# Varying a minibinder against a Bacilli response regulator

The target was a response regulator from Bacilli.

Target sequence: MIKTAICDDIPQMADAVEELLIQYNQKLFEASVFYYPQNLIRHMKKTEFDLFILDIEFPNTTGIDLAEVIRKNNLNVPIIFLTNYREYMEDVFKVQTFDYIIKPVTKENFFPVLDRVLRYLDVGEERFIFSYNKKSYSLKLNELVYFEKNRRQVIIHTLNEVYVSNMSTTTILSELNDCFVQVHTSFIVNVKYIKEIGNNFLILKKDNNNSIEVPISRKYKETARDKILMKLRDIV

Starting binder sequence: MKYEDVEKIFEKIKNILIENGFENKLENYDEMMEIYLKRKKRGKFNKKEKKQFAFILYGLMATVGLISDSLPYEKIDEVIRFL

Predicted structure:
């Protein structure tokens, strides 16, 4: 879910923006509504947001001032301004802004901005790309738990679903990062999900109720174990 | 789409900014161009460069889209898909 901060001192306007996010896709955005900039700033100490939607006018400050505070720790996060006034255009351009919308906020002016936000959030994301049965797939690397090779097929185990593709081990590894380790001729694991390291096996945590045992083959035993321990040390 | 097509789009962005008094955005434009030229020379972005390029380009288009109808956002999407 895309963690979204909405900051507008007019509750009716904030509620309208939240409703438009739901109409766009009811399962895509996790919206948090703030009526006061100070409350957003405080909440940012505990939560990293993926998207900011800010009104430009507040009683004792501006959305531009708030965006400057946000930018201190959020260099490339999309900020969208909602504004009534063309006069603010020059001032808005001083802050690195993703987009802005002249009120009223409608489906027609907001949904195209959300489309661009989604495309932007996917840019530079590390992804595993594969094809199966003439369909293309793009999965986030951090959602991949392990790969199980079965002859010409690979079974791709994610947090939520299982996928199948026809890929060689070499091709699979070329699409992965340093967090993935081959531990067996048939198994490549994401270090992030390792719960326990045994002598000849690994225990992976797929979810709260499921653990998966994956063998470590003799061929891979020492190099895989050393690489896993080195990666766990770097994650700390 | 070709590198020549992309560069024509960039020049159009620059001209619209200058013609409408947004010379203060030329620093952002130059930063975008620096990243693009590295991409052109190497044949690919690294992950950080692609994200930064797209961020700056969408930001420039936020300005351009309000002051001119001559460059639709569809063209920007084509640029990002090409690169």
């Amino acid at each position: 879910m895309i963690k979204t901060a909405i900051c507008d001192d007019i509750p009716q306007m904030a509620d309208a923006v939240e409703e438009l996010l739901i109409q766009y896709n009811q399962k895509l955005f996790e919206a948090s509504v703030f009526y006061y900039p100070q409350n957003l700033i405080r909440h940012m100490k505990k939560t990293e947001f993926d998207l900011f939607i800010l009104d430009i006018e507040f009683p004792n400050t501006t959305g531009i001032d708030l965006a400057e505070v946000i930018r201190k720790n959020n260099l490339n996060v999309p900020i969208i301004f909602l504004t009534n006034y063309r006069e603010y255009m020059e001032d808005v351009f001083k802050v690195q802004t993703f987009d802005y919308i002249i009120k009223p906020v409608t489906k027609e002016n907001f949904f195209p901005v959300l489309d661009r936000v989604l495309r932007y959030l996917d840019v530079g994301e590390e992804r595993f790309i594969f094809s199966y049965n003439k369909k293309s797939y793009s999965l986030k690397l951090n959602e991949l738990v392990y790969f199980e090779k079965n002859r010409r097929q690979v079974i791709i185990h994610t947090l939520n679903e299982v996928y199948v593709s026809n890929m060689s081990t070499t091709t699979i590894l070329s699409e992965l990062n340093d967090c993935f380790v081959q531990v067996h001729t048939s198994f490549i694991v994401n270090v992030k999900y390792i719960k326990e390291i045994g002598n000849n096996f690994l225990i992976l945590k797929k979810d709260n109720n499921n653990s998966i045992e994956v063998p470590i083959s003799r061929k891979y035993k020492e190099t895989a174990r050393d690489k896993i321990l080195m990666k766990l040390r770097d994650i700390v | 789409m070709k590198y020549e097509d992309v560069e024509k789009i960039f020049e159009k962005i620059k001209n619209i900014l200058i013609e409408n008094g947004f010379e203060n955005k030329l620093e952002n434009y130059d930063e975008m161009m620096e990243i693009y030229l590295k991409r052109k020379k190497r044949g690919k972005f690294n992950k950080k460069e692609k994200k930064q390029f797209a961020f700056i380009l969408y930001g420039l288009m936020a300005t351009v889209g309000l002051i001119s109808d001559s460059l639709p956002y569809e063209k920007i999407d084509e640029v990002i898909r090409f690169l």

All structures, and all verdicts on whether a change strengthened, weakened or preserved binding, were computed rather than measured.

## Trial 1: Q52R

With Q52R, in binder helix 3, predicted affinity rose sharply. The glutamine had made no lasting contact, whereas arginine hydrogen-bonded to the target's N76, Q96 and L75 backbone. Its length and hydrogen-bond donors probably suited these loops, outweighing a lost contact between binder K47 and target G124. This variant became the parent sequence, the basis for further changes and comparisons.

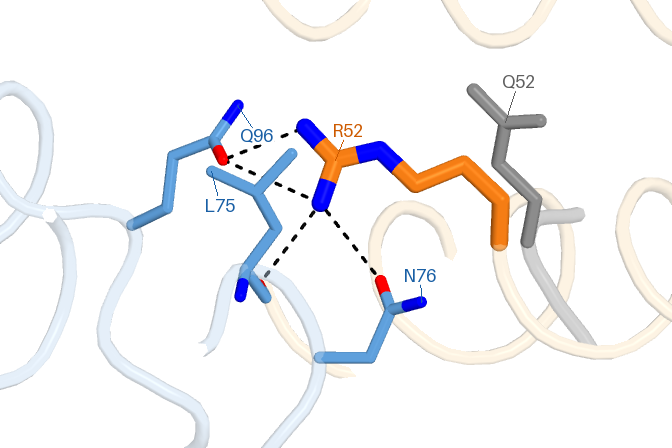
Q52R, with the old side chain in gray, the new one in orange and target residues L75, N76 and Q96 in blue. Only one of the repeated predictions is pictured each time, with dashes for its possible hydrogen bonds; the text goes by what most predictions agree on, which may be fewer bonds.

## Trial 2: A62G and T63L

Combining A62G and T63L in helix 3 gave a design that ranked better. Leucine kept the threonine's contact with target F93 and added M89, a hydrophobic pair suited to a nonpolar side chain. Alanine had rested against target D99, while glycine only grazed F98, D99 and Y100. Either change could have supplied the gain, and both were carried forward.

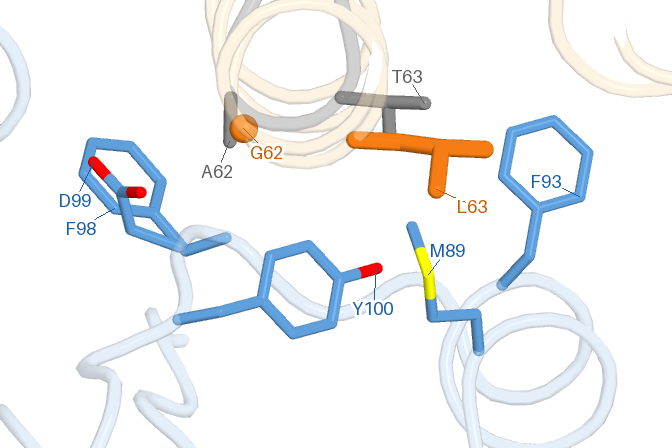
T63L and A62G beside target M89, F93, F98, D99 and Y100.

## Trial 3: F55E

The helix 3 change F55E was predicted to bind far worse. The phenylalanine ring had lain among target R71, N76, Q96, F98 and Y120. Glutamate held none of these contacts, and the binder adopted a different pose. A carboxylate was presumably a poor substitute for a broad ring in this partly aromatic pocket, and the parent sequence was kept.

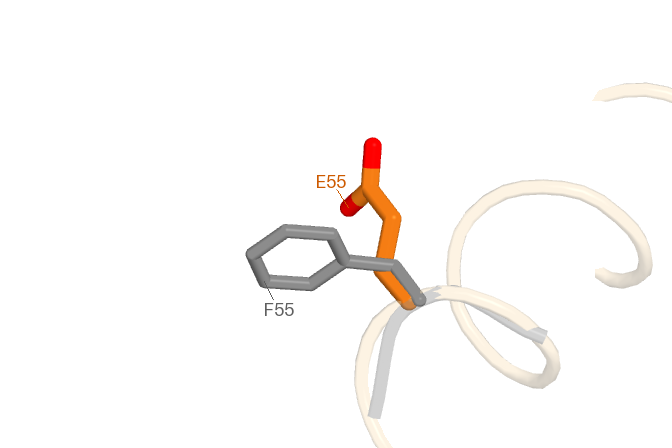
F55E, with the old binder laid onto the new pose and no target residue near enough to draw.

## Trial 4: I56L

I56L, also in helix 3, left predicted affinity essentially unchanged. Isoleucine had no stable target partner, and leucine only brushed target Q96, while binder K25 lost contact with target K94. Exchanging similar side chains at the edge of the interface apparently mattered little. The change was not adopted in this trial.

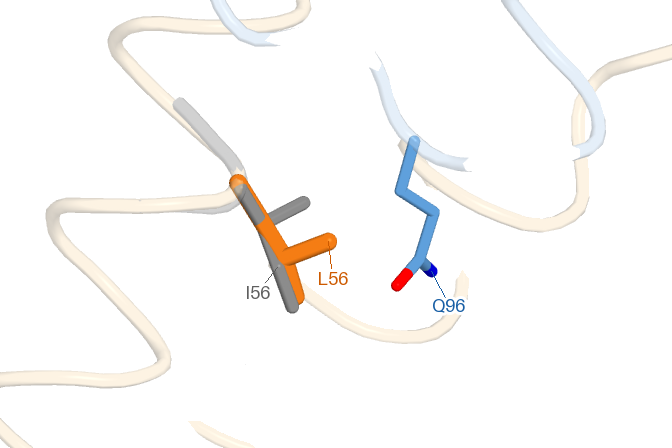
I56L next to target Q96.

## Trial 5: N46T, F55Y and I56L

The variant with N46T in a loop and F55Y and I56L in helix 3 was expected to be a stronger binder. Tyrosine kept the phenylalanine's contacts, added target V77 and P78, and hydrogen-bonded to R71 and the backbone of V77, Q96 and F98. A hydroxyl lets a ring engage the polar lining of such a pocket.

Binder position 46 still made no steady contact, and L56 only skimmed target Q96. Elsewhere, binder E31 gained a hydrogen bond to target Q96 and binder R52 settled against target L75, while contacts with target K94 and I102 disappeared. The new contacts centred on tyrosine, but its contribution was not isolated. All three changes entered the parent sequence.

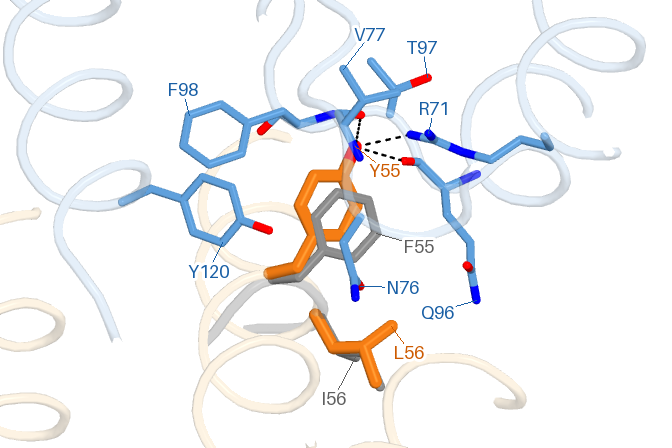
F55Y and I56L among target R71, N76, V77, Q96, T97, F98 and Y120.

## Trial 6: L60F

Predicted affinity fell with L60F in helix 3. Both side chains leaned on target F93. The binder gained contacts with target M89 and E90, but its E31 lost the hydrogen bond to target Q96. The bulkier ring may have shifted its neighbours, although the contacts offered no clear explanation. Leucine was retained.

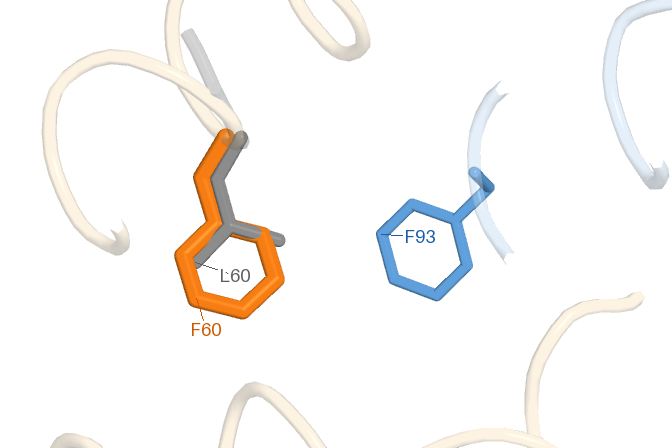
L60F beside target F93.

## Trial 7: R52Q and L66I

Together, R52Q and L66I in helix 3 ranked far worse. Glutamine made only glancing contact with target L75, N76 and Q96, where arginine had formed hydrogen bonds. Isoleucine preserved the leucine's contacts with target R86, M89 and Y100. Since Trial 1 had isolated the opposite change at position 52, losing arginine was the likely main cost. Neither change was kept.

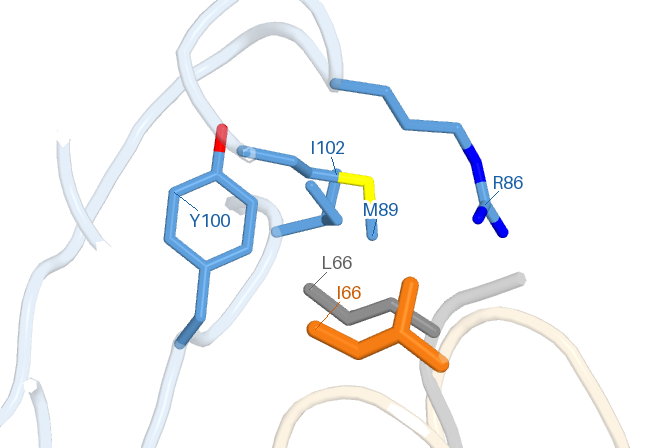
L66I with target R86, M89, Y100 and I102.

## Trial 8: Y55F, L56G and L66E

A much weaker binder was expected from Y55F, L56G and L66E, all in helix 3. Phenylalanine lost the tyrosine's hydrogen bonds, and glycine gave up a faint contact with target Q96. Glutamate formed a salt bridge with target R86 but lost the leucine's contact with M89. The new charge pair evidently could not offset these losses, perhaps compounded by glycine loosening the helix. The parent sequence stood.

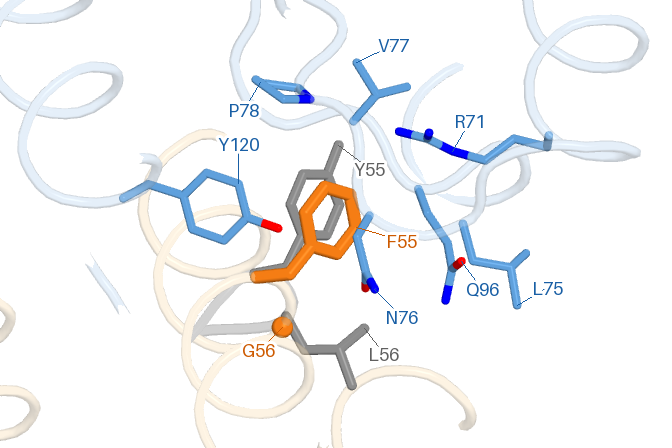
Y55F and L56G near target R71, L75, N76, V77, P78, Q96 and Y120.

## Trial 9: K25N, K51W and R52H

With K25N in a loop and K51W and R52H in helix 3, predicted affinity fell steeply. Binder position 25 stayed against target F93. Tryptophan touched target N76, G124 and E125 but gave up the lysine's hydrogen bonds to the backbone of Y120, L121 and V123. Histidine kept only the arginine's bond to target N76. Long, flexible donors seemed better able to reach the target backbone, though the changes were not separated. All were dropped.

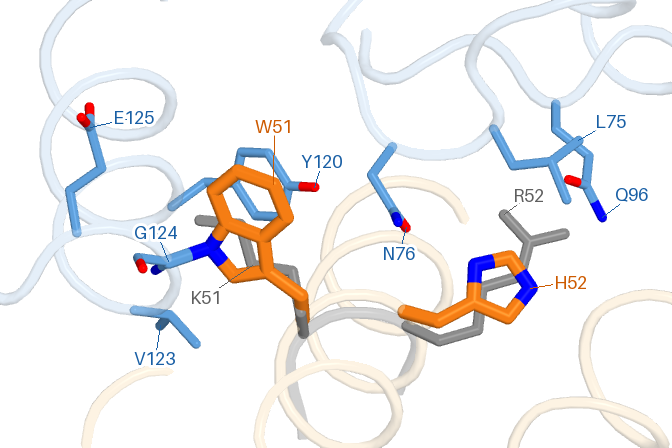
K51W and R52H with target L75, N76, Q96, Y120, V123, G124 and E125.

## Trial 10: R52Q, Y55L and L63F

The helix 3 combination R52Q, Y55L and L63F was predicted to bind much worse. Glutamine retained only the hydrogen bond to target Q96. Leucine at 55 still met target N76, F98 and Y120 but lacked the tyrosine's hydrogen bonds. Phenylalanine at 63 reached target V92 as well as M89 and F93. Extra hydrophobic contact apparently did not replace the polar network, and the variant was set aside.

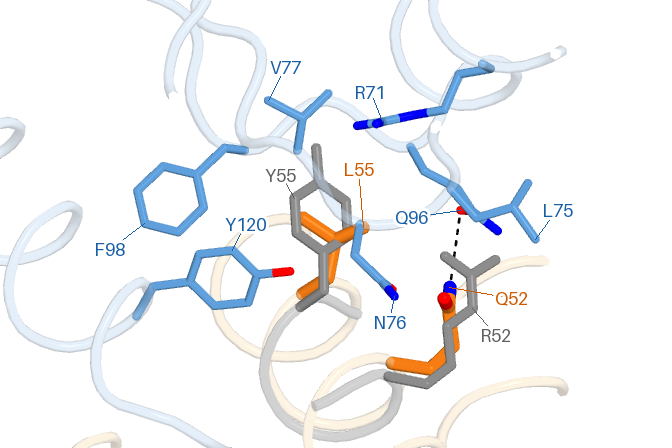
Y55L and R52Q among target R71, L75, N76, V77, Q96, F98 and Y120.

## Trial 11: N28E, Y73R and I80Y

The design carrying N28E in helix 2 and Y73R and I80Y in helix 4 ranked far worse. Glutamate lost the asparagine's hydrogen bonds to target Q96 and the F93 backbone. Arginine formed a salt bridge with target D99 but brought positive charge close to R116, where tyrosine had been a neutral neighbour. Binder Y80 made fuller contact with target V123, while binder E31, K51 and Y55 lost some hydrogen bonding. Repulsion and lost bonds may both have contributed, and nothing was carried forward.

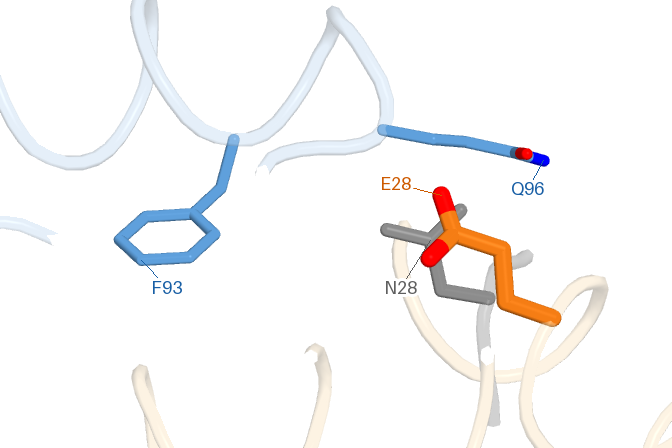
N28E beside target F93 and Q96.

## Trial 12: K50E and Y58H

K50E and Y58H, in helix 3, caused a large fall in predicted affinity. In the parent sequence, the lysine had touched target V123 and the tyrosine had nestled against F98, R116 and Y120. The variant could not be placed reliably on the target, so its contacts could not show whether the reversed charge or the smaller ring mattered more. Both changes were discarded.

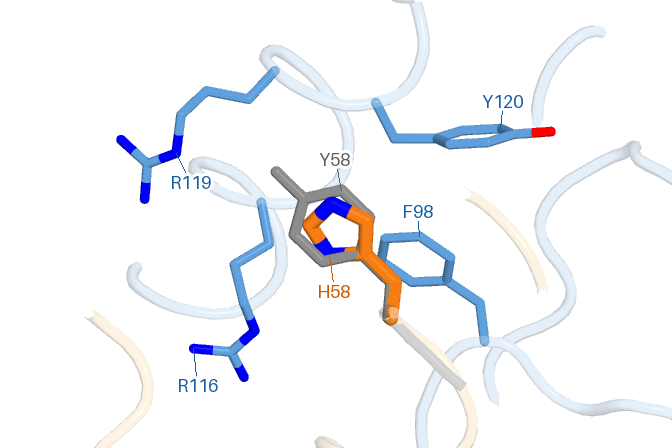
Y58H with target F98, R116, R119 and Y120.

## Trial 13: E31M, A54I and Y55E

With E31M in helix 2 and A54I and Y55E in helix 3, the design was expected to be a far weaker binder. Its modelled position was too uncertain to assign contacts. Binder E31 had bonded to target Q96, and binder A54 had sat against target Y120 and V123, where isoleucine might be crowded. Glutamate at 55 was a plausible liability given Trial 3. The parent sequence was retained.

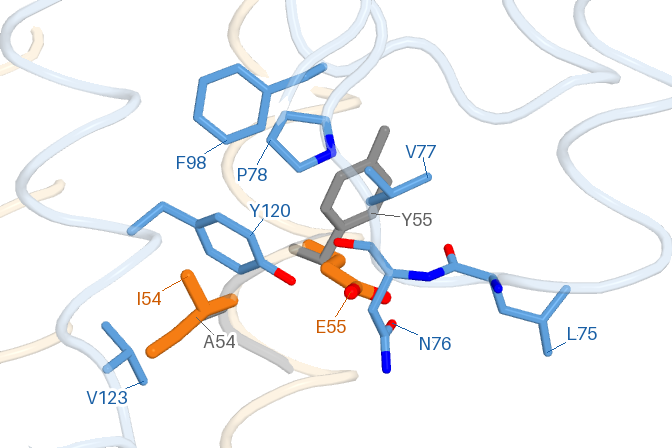
Y55E and A54I, with the variant laid onto the earlier design's pose, near target L75, N76, V77, P78, F98, Y120 and V123.

## Trial 14: N28Y and G62A

Pairing N28Y in helix 2 with G62A in helix 3 ranked much worse. Tyrosine stayed against target F93 and Q96 but traded the asparagine's hydrogen bonds to them for bonding to the K94 backbone. Binder E31 also lost its bond to target Q96. Alanine pressed on target D99 and Y100, where glycine had left room. Weaker polar pairing or crowding could explain the result, and neither change was kept.

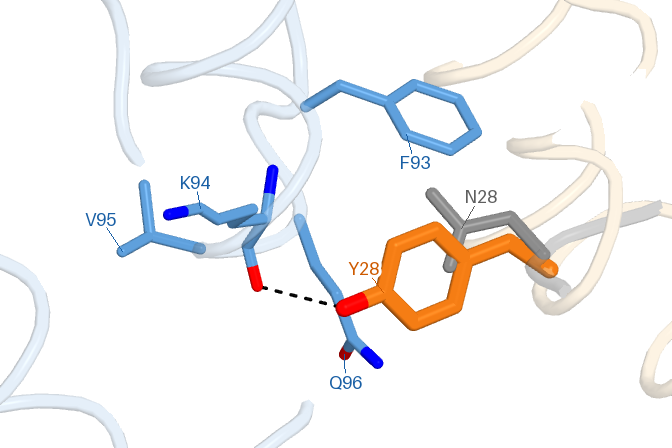
N28Y, with the old binder laid onto the new pose, beside target F93, K94, V95 and Q96.

## Trial 15: Y55W

Predicted affinity dropped sharply with Y55W in helix 3. No dependable model of the complex emerged. Tryptophan is larger than tyrosine and lacks its hydroxyl, so it probably could not reproduce the fit and hydrogen bonding around target R71, V77, Q96 and F98. Tyrosine stayed.

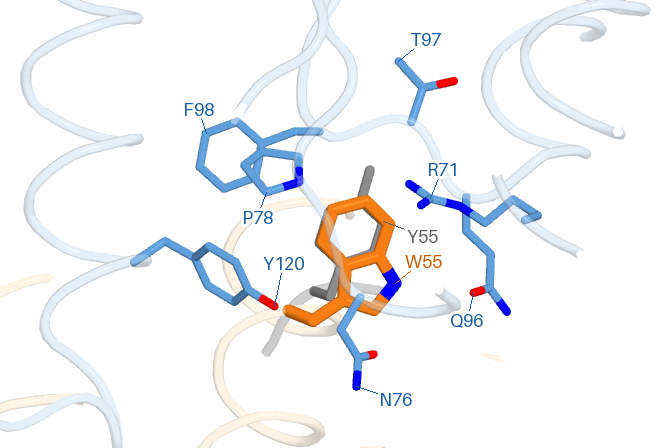
Y55W among target R71, N76, P78, Q96, T97, F98 and Y120.

## Trial 16: Y58E, L60M and Y73Q

The variant with Y58E and L60M in helix 3 and Y73Q in helix 4 was predicted to bind far worse. Glutamate gained a salt bridge to target R116 and still touched F98, but lost Y120. Glutamine added a hydrogen bond to target R116, and methionine stayed on F93. The new polar contacts may have been worth less than the broad rings that had flanked target R116. The changes were rejected.

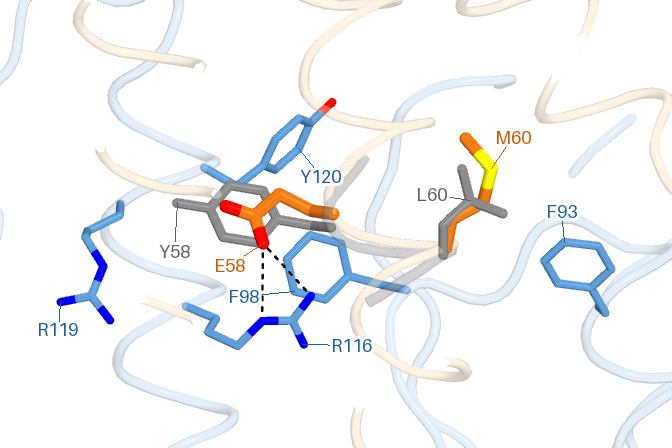
Y58E and L60M with target F93, F98, R116, R119 and Y120.

## Trial 17: K51F

K51F, in helix 3, ranked worse. Phenylalanine lay against target N76, Y120, V123 and G124 but could not supply the lysine's hydrogen bonds to the backbone of Y120, L121 and V123. Carbonyls exposed at the end of a helix suit a positive donor, which probably favored lysine and agreed with Trial 9. Lysine was kept.

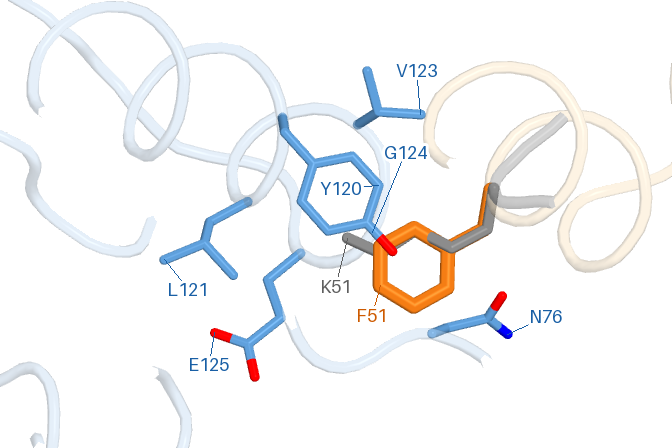
K51F beside target N76, Y120, L121, V123, G124 and E125.

## Trial 18: Y55G and L56S

Y55G and L56S in helix 3 were expected to give a much weaker binder. Glycine vacated the tyrosine's pocket, scarcely reaching target Q96 and Y120. Serine hydrogen-bonded to target Q96, but binder N28 lost its hold on that residue. An empty pocket and a less stable helix were both plausible costs, and the parent sequence remained.

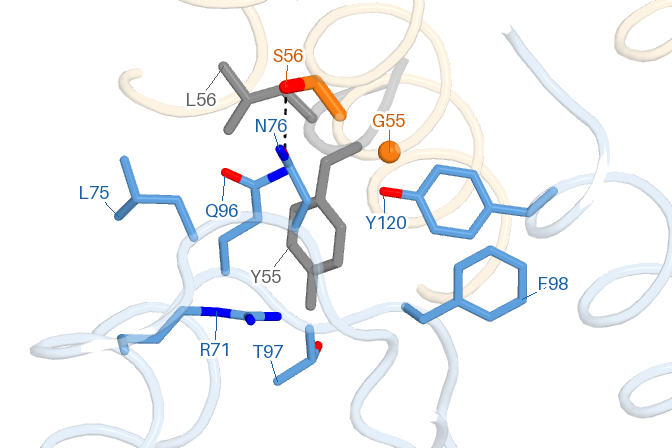
Y55G and L56S near target R71, L75, N76, Q96, T97, F98 and Y120.

## The best-ranked design

The design from Trial 5 ranked best overall, and far better than the start. It carried N46T, Q52R, F55Y, I56L, A62G and T63L, and its interface was predicted with confidence.

Final binder sequence: MKYEDVEKIFEKIKNILIENGFENKLENYDEMMEIYLKRKKRGKFTKKEKKRFAYLLYGLMGLVGLISDSLPYEKIDEVIRFL

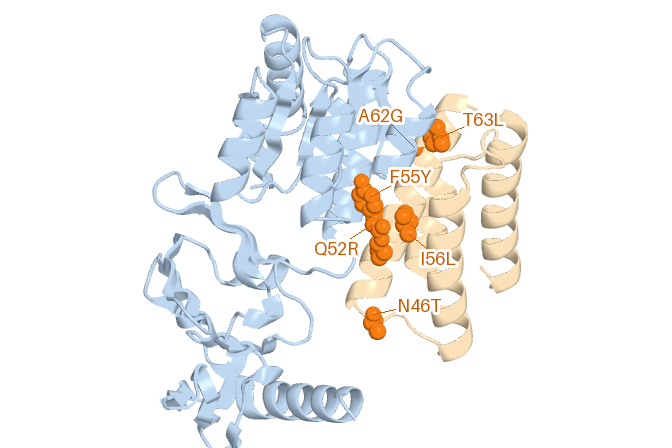
The final complex, with the target in pale blue, the binder in pale orange and side chains that differ from the start as orange spheres.

## What this target wants from a binder

The predictions favored an interface carried by binder helix 3. Tyrosine at 55 filled the pocket around target R71, Q96, F98 and Y120 while bonding to its polar lining. Arginine at 52 reached target L75, N76 and Q96, and lysine at 51 met the backbone around target Y120. Leucine was preferred to phenylalanine at binder position 60, against target F93.

Evidence from combined changes was less direct. It favored leucines at binder positions 63 and 66 near target M89, glycine at binder 62, tyrosines at binder 58 and 73 beside target R116, and asparagine at binder 28 for hydrogen bonds to target F93 and Q96.

The predictions argued against glutamate or tryptophan at binder position 55, and against replacing the long donors at 51 and 52 with rings or shorter side chains. Variants that gained a salt bridge while giving up aromatic or hydrophobic side chains all ranked far worse, so a new contact had to be weighed against what it displaced.